# Substitutions at the interface between a nanobody and a DUF559 protein

The starting design was a 122-residue nanobody (VHH) set against a largely helical surface of its target, a DUF559 domain-containing protein from Ignavibacteriota. All structures were generated by modelling, and effects on binding were predicted from them, not measured.

Target sequence: MTKHYNKKSEKEKRRQLRKNMTYCEKLIWMYLRKKQYGYRFLRQYSIDQYVVDFYSPKLKLAIEIDGDVHDLPEQKEHDVERQEDIEKFGITFVRITNEELLGNPNKAFAKIEDAIKILERKK

Starting nanobody: QVQLQESGGGLVQAGGSLRLSCAASGNTSNIFFTGWYRQAPGKEREFVASISRDGDTYYADSVKGRFTISRDNAKNTVYLQMNSLKPEDTAVYYCAVEVLLSPRYFRLRTYWGQGTQVTVSS

Residues are numbered sequentially along each chain, not by an antibody scheme. In CDR1, binder F32 and F33 lay against target L27, with F33 also reaching target Y23 and P105. CDR2 residues S52, D56 and Y58 gathered around target Y23, while framework residues Y37 and F47 met target L102. In CDR3, F106 rested among target L27, M30, Y31 and F109. Each mutant was made by changing the best nanobody so far, termed the parent sequence.

## The surface around target Y23, L27 and Y31

The first mutant was D56Y/Y105D. Binder D56 had rested against target Y23, and Y105 in CDR3 had only grazed target Q36. The mutant was predicted to bind far less avidly than the parent sequence. No reliable binding arrangement emerged, so the effect of added bulk at position 56 could not be separated from that of a new charge at 105.

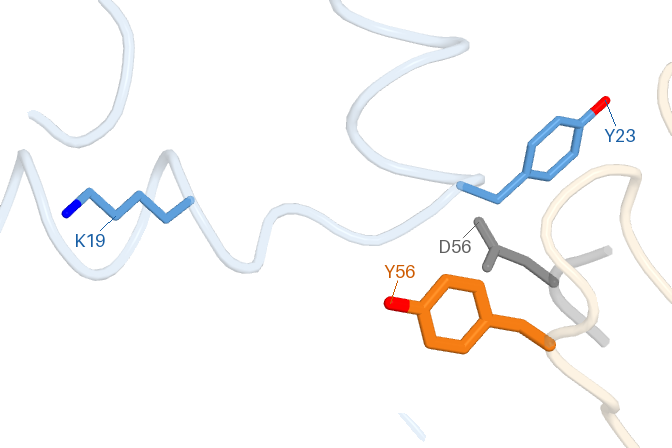
The D56Y change beside target K19 and Y23, with the old side chain in gray, the new one in orange and target residues in blue. Each close-up shows one of several predicted models, with close polar atoms joined by dashes; a bond that most other predictions lack is treated as absent in the text.

F33Y/D56S added a hydroxyl to the ring that touched target Y23, L27 and P105, and shortened a CDR2 side chain lying on target Y23. Evaluated against the target, it showed a large loss in computed affinity and could not be placed with confidence. A hydroxyl may be costly to bury on this mostly nonpolar patch, although D56S could also have contributed.

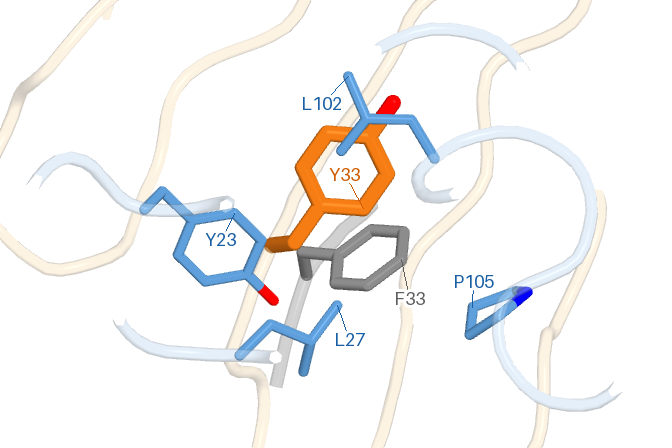
The F33Y change with target Y23, L27, L102 and P105.

F33H alone replaced the same phenyl ring with a smaller, polar imidazole. Predicted binding dropped. The modelled complex was too uncertain to show why histidine failed to stand in for phenylalanine in this sequence.

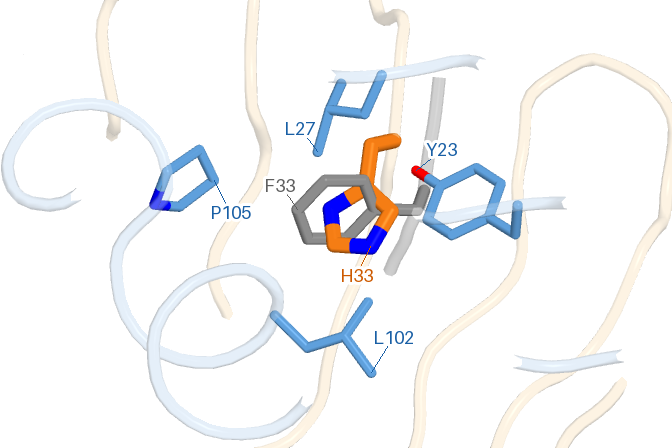
The F33H change with target Y23, L27, L102 and P105.

F106L removed the CDR3 ring that contacted target L27, M30, Y31 and F109, at a residue whose backbone hydrogen-bonded to target Q36. Predicted recognition of the target was far poorer than in the parent sequence, and no dependable complex was obtained. Leucine is hydrophobic too, so the size and flat shape of the ring probably mattered.

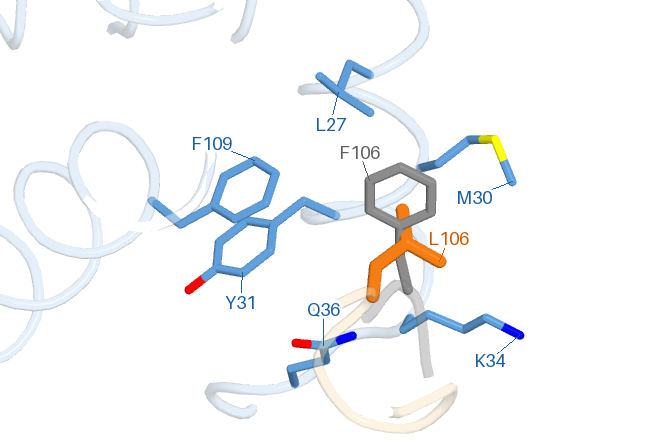
The F106L change among target L27, M30, Y31, K34, Q36 and F109.

F32Q/Y105V replaced two aromatic residues, one lying on target L27 and the other brushing target Q36. The model suggested a higher affinity than before, and this mutant became the parent sequence. Binder Q32 hydrogen-bonded to target Y23 through both side chain and backbone, while V105 remained marginal. Binder F33 lost contact with target Y23, but binder F47, S50 and D54 gained contacts with target E99, L102 and Y23, respectively. The new hydrogen bonds offered a plausible explanation, although neither change was tested alone.

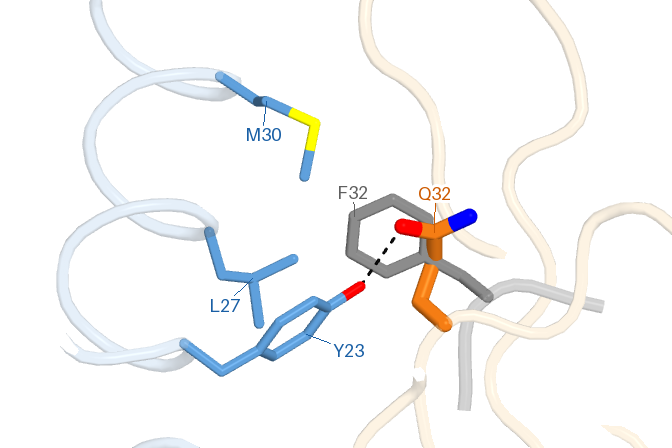
The F32Q change with target Y23, L27 and M30.

## Target L102 and the neighboring hydrophobic patch

S50Y/R53W introduced large aromatic residues into CDR2, where S50 had touched target L102 and R53 had touched target Y23. This binder was expected to bind much less avidly than the parent sequence. It adopted no convincing orientation on the target, perhaps because one or both rings crowded a closely fitting surface.

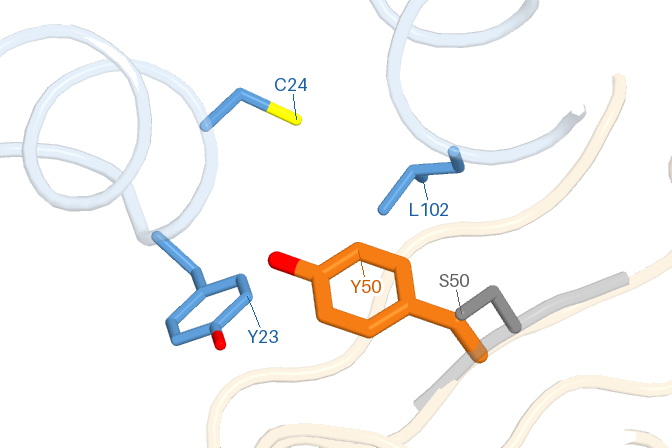
The S50Y change with target Y23, C24 and L102.

F106L was then made in the F32Q/Y105V background, where the phenylalanine still lay against target L27, M30, Y31 and F109. The computed result was again a large loss in affinity, without a trustworthy complex. The contacts gained elsewhere apparently could not compensate for removing this ring.

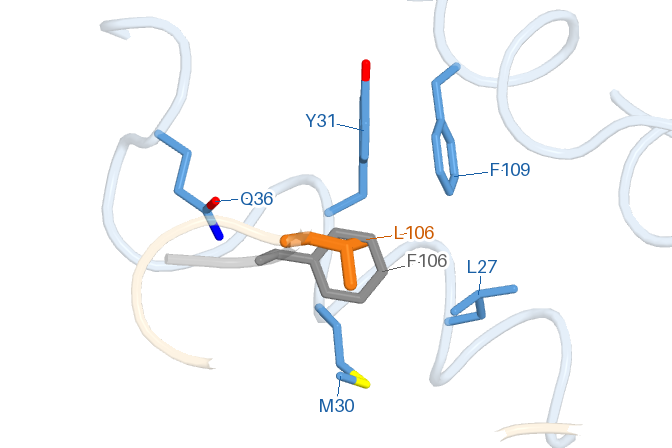
The F106L change with target L27, M30, Y31, Q36 and F109.

F33H/S50T altered binder F33, which now touched target L27, L102 and P105, and added a methyl group to S50 beside target L102. Predicted binding rose, and both changes were carried forward. Binder H33 contacted target Y23 and L102 and formed a hydrogen bond to the tyrosine, while T50 stayed on target L102. The side-chain hydrogen bond of binder Q32 and the packing of D54, both involving target Y23, were lost. Because F33H alone had been unfavorable in the starting design, its effect probably depended on T50, the earlier changes or both; S50T might also have supplied the gain itself.

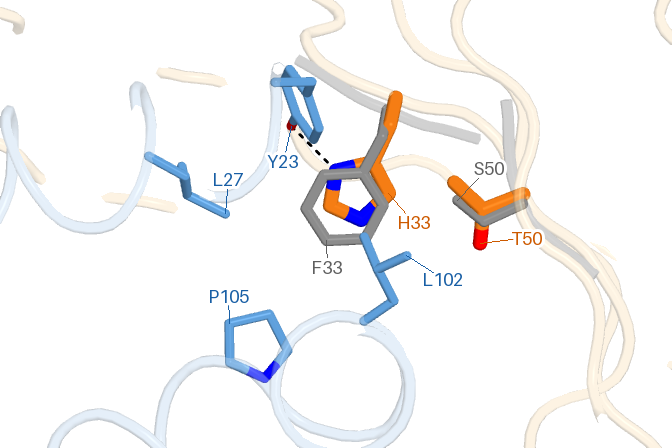
The F33H/S50T changes with target Y23, L27, L102 and P105.

## CDR2 and CDR3 along the target helices

D56E/F106Y lengthened the aspartate that lay on target Y23 and hydrogen-bonded to its backbone. It also added a hydroxyl to the ring seated among target L27, M30, Y31, K34 and F109. Modelled recognition was much poorer than in the parent sequence, and the binding mode was unresolved. A displaced carboxylate or a polar group in the hydrophobic patch could each have been responsible.

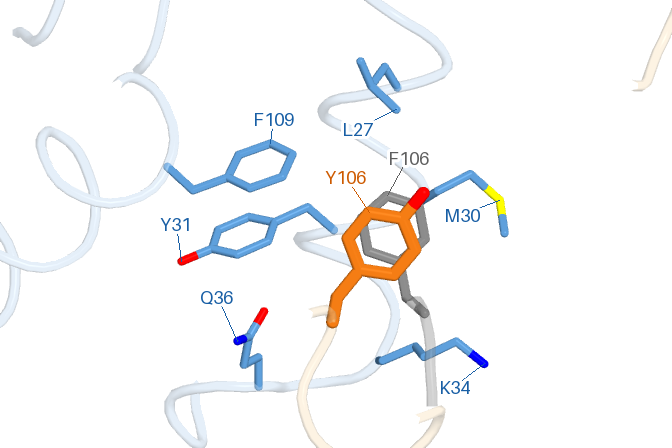
The F106Y change among target L27, M30, Y31, K34, Q36 and F109.

S52N/Y58R changed two CDR2 residues that touched target Y23, with Y58 also spanning target C24, N98 and L102. The model put affinity far lower than before and gave no secure placement. A flexible, charged arginine may have been a poor substitute for the broad ring, and asparagine may have needed more room than serine.

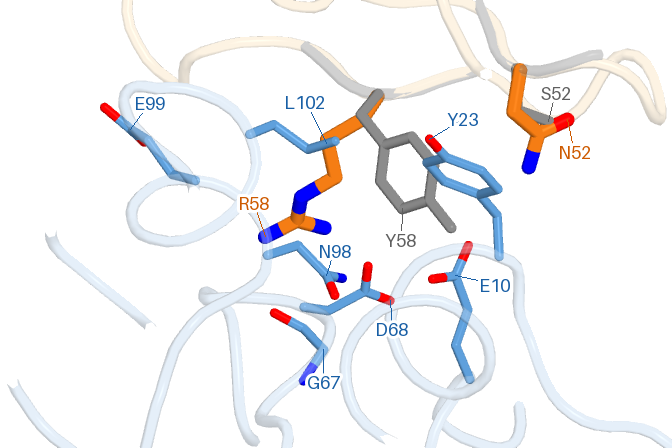
The S52N/Y58R mutant laid onto the pose of the earlier design, with target residues including Y23, D68, N98, E99 and L102.

Y58F/F106W removed the hydroxyl from that same binder tyrosine and enlarged the ring facing target L27, M30, Y31, K34 and F109. The mutant was predicted to bind less avidly than the parent sequence. Binder F58 kept the packing partners of tyrosine, and W106 kept those of phenylalanine except target K34. Such similar contacts did not clearly explain the decline.

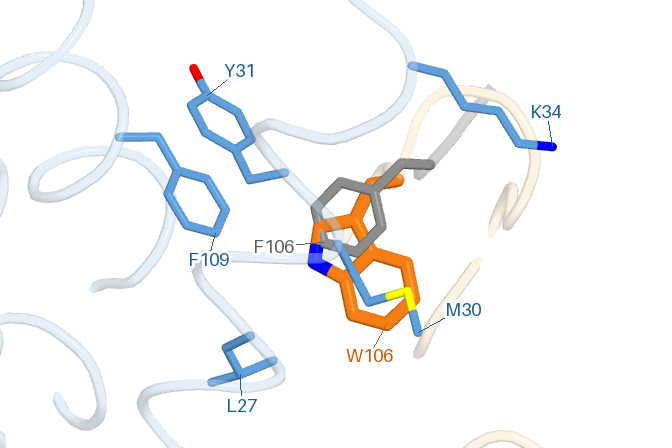
The F106W change with target L27, M30, Y31, K34 and F109.

D54T/L100F replaced a CDR2 aspartate that formed a salt bridge with target K26 and a CDR3 leucine that scarcely reached target M30. The calculation returned a large loss in affinity and no well-defined complex. Threonine cannot form the salt bridge, but the bulkier residue at position 100 could equally have disturbed CDR3.

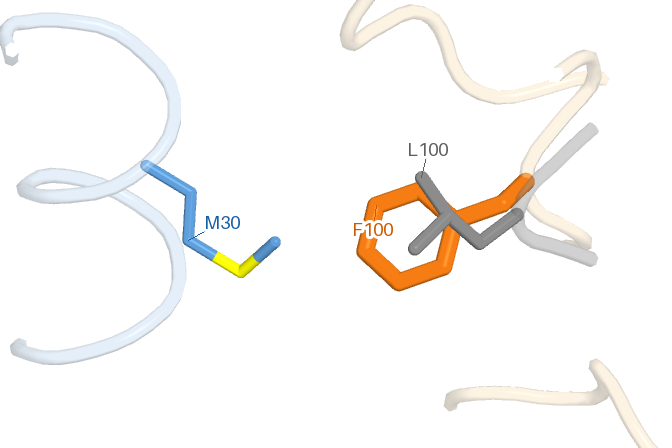
The L100F change beside target M30.

H33G/Y58E removed the imidazole that hydrogen-bonded to target Y23 and touched L102, and put a carboxylate in place of the ring covering target Y23, C24, N98 and L102. Predicted binding dropped sharply. The nanobody shifted, with the G33 backbone hydrogen-bonding to target Y23 and E58 touching target T22 and hydrogen-bonding to N98. Binder D56 exchanged its packing on target Y23 for a salt bridge with K26, binder Y37 lost its hydrogen bond to the target L102 backbone, and F106 left target L27. The new polar contacts apparently did not replace the surface supplied by the rings.

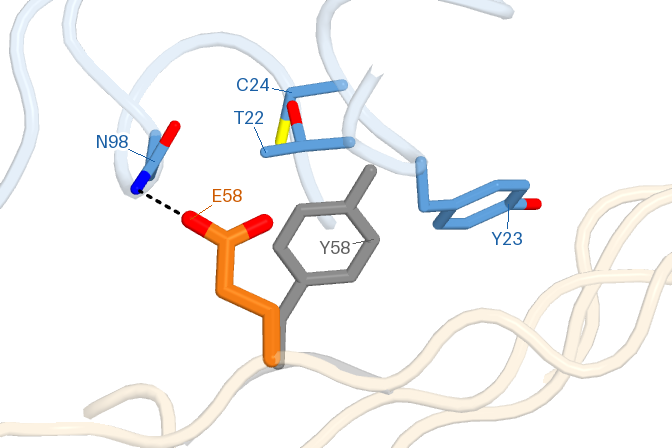
The Y58E change with target T22, Y23, C24 and N98, with the old binder laid onto the new pose.

## Contacts with target P105 and F109 and around Y23

L108F enlarged a CDR3 side chain that lay against target F109. Predicted recognition improved over the parent sequence, and the change was retained. Binder F108 contacted both target P105 and F109, and its backbone hydrogen-bonded to target N106. Binder H33 and Y58 gained hydrogen bonds to the backbones of target L102 and C24, respectively. Target L102 lost its hydrogen bond with binder Y37 and its contact with F47, and binder F106 no longer touched target L27. The gain belonged to this single change and probably reflected fuller coverage of the nonpolar proline and phenylalanine surface.

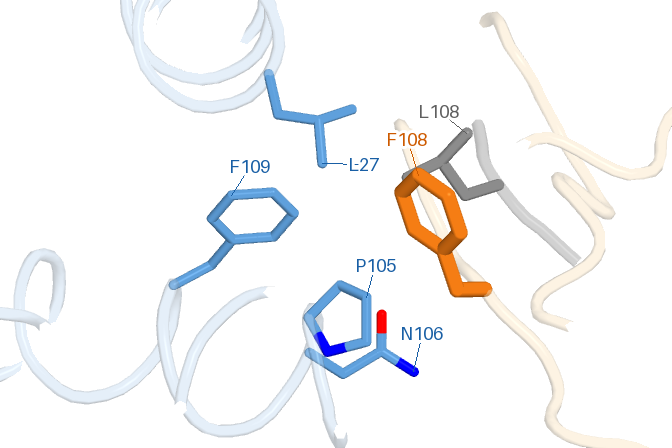
The L108F change with target L27, P105, N106 and F109.

H33Y put a larger ring where histidine had packed against target Y23 and L102, hydrogen-bonding to the former and to the backbone of the latter. The model suggested a much lower affinity than before. Binder Y33 kept the interactions with target L102 and reached L27, but no longer engaged target Y23. Hydrogen bonds from binder Q32 and Y37 returned, as did the packing of D54 on target Y23. In this background, the compact imidazole seemed better suited to bridging target Y23 and L102.

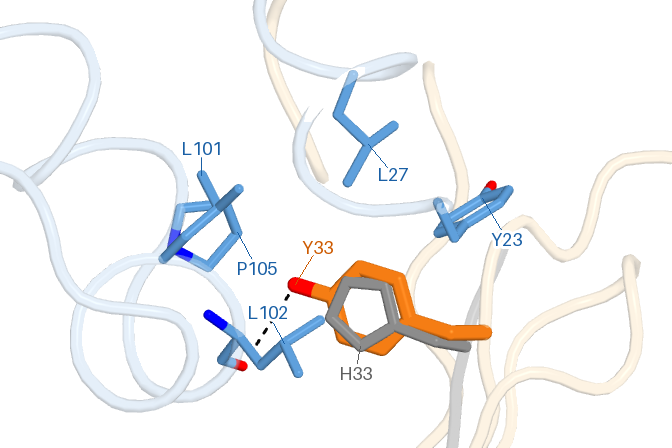
The H33Y change with target Y23, L27, L101, L102 and P105.

D54Y/R104H replaced the aspartate paired with target K26 and a CDR3 arginine that had no persistent target contact. The mutant was expected to bind about as avidly as the parent sequence, which was therefore kept. Binder Y54 lay on target Y23, H104 made no steady contact, and D56 lost its hydrogen bond to the target Y23 backbone. New aromatic packing may have offset the missing polar interactions, suggesting that the salt bridge was replaceable.

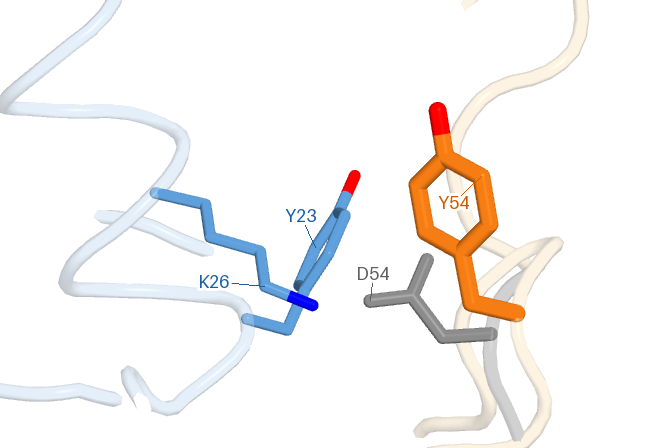
The D54Y change with target Y23 and K26.

## The interface as a whole

The best design carried F32Q/F33H/S50T/Y105V/L108F. It was predicted to bind far better than the starting nanobody, with moderate confidence in the modelled interface.

Final nanobody: QVQLQESGGGLVQAGGSLRLSCAASGNTSNIQHTGWYRQAPGKEREFVATISRDGDTYYADSVKGRFTISRDNAKNTVYLQMNSLKPEDTAVYYCAVEVLLSPRVFRFRTYWGQGTQVTVSS

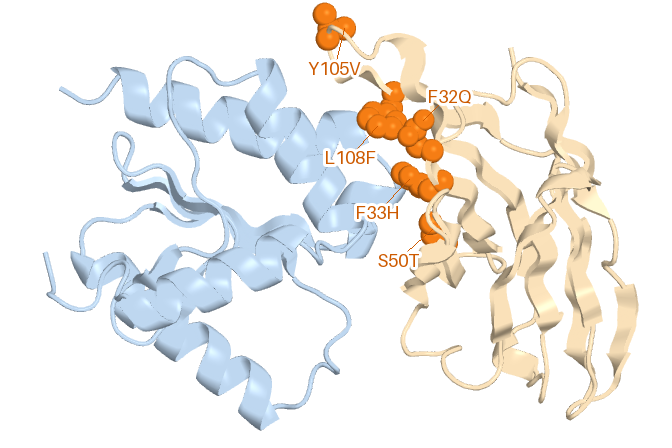
The final complex, with the target in pale blue, the binder in pale orange and side chains that differ from the start as orange spheres.

The predictions favored a binder that met two different surfaces. On the hydrophobic patch formed by target M30, Y31, P105 and F109, they favored phenylalanine at binder positions 106 and 108, each preferred to leucine in single changes. Around target Y23 and L102, they favored a mixture of hydrogen bonding and close packing from binder Q32, H33, the small T50 and S52, D56 and the aromatic Y58. Histidine at 33 was favored only in designs that also carried Q32, T50 and V105. Binder positions 104 and 105 made little contact, and position 54 could either pair with target K26 or lie on Y23.

The clearest changes to avoid were leucine at binder position 106 and tyrosine in place of H33. The predictions also disfavored other aromatic residues at 106, charged residues at 58, replacement of D56 and markedly larger side chains at 50, 52, 53 or 100, although each of these was examined only alongside a second change.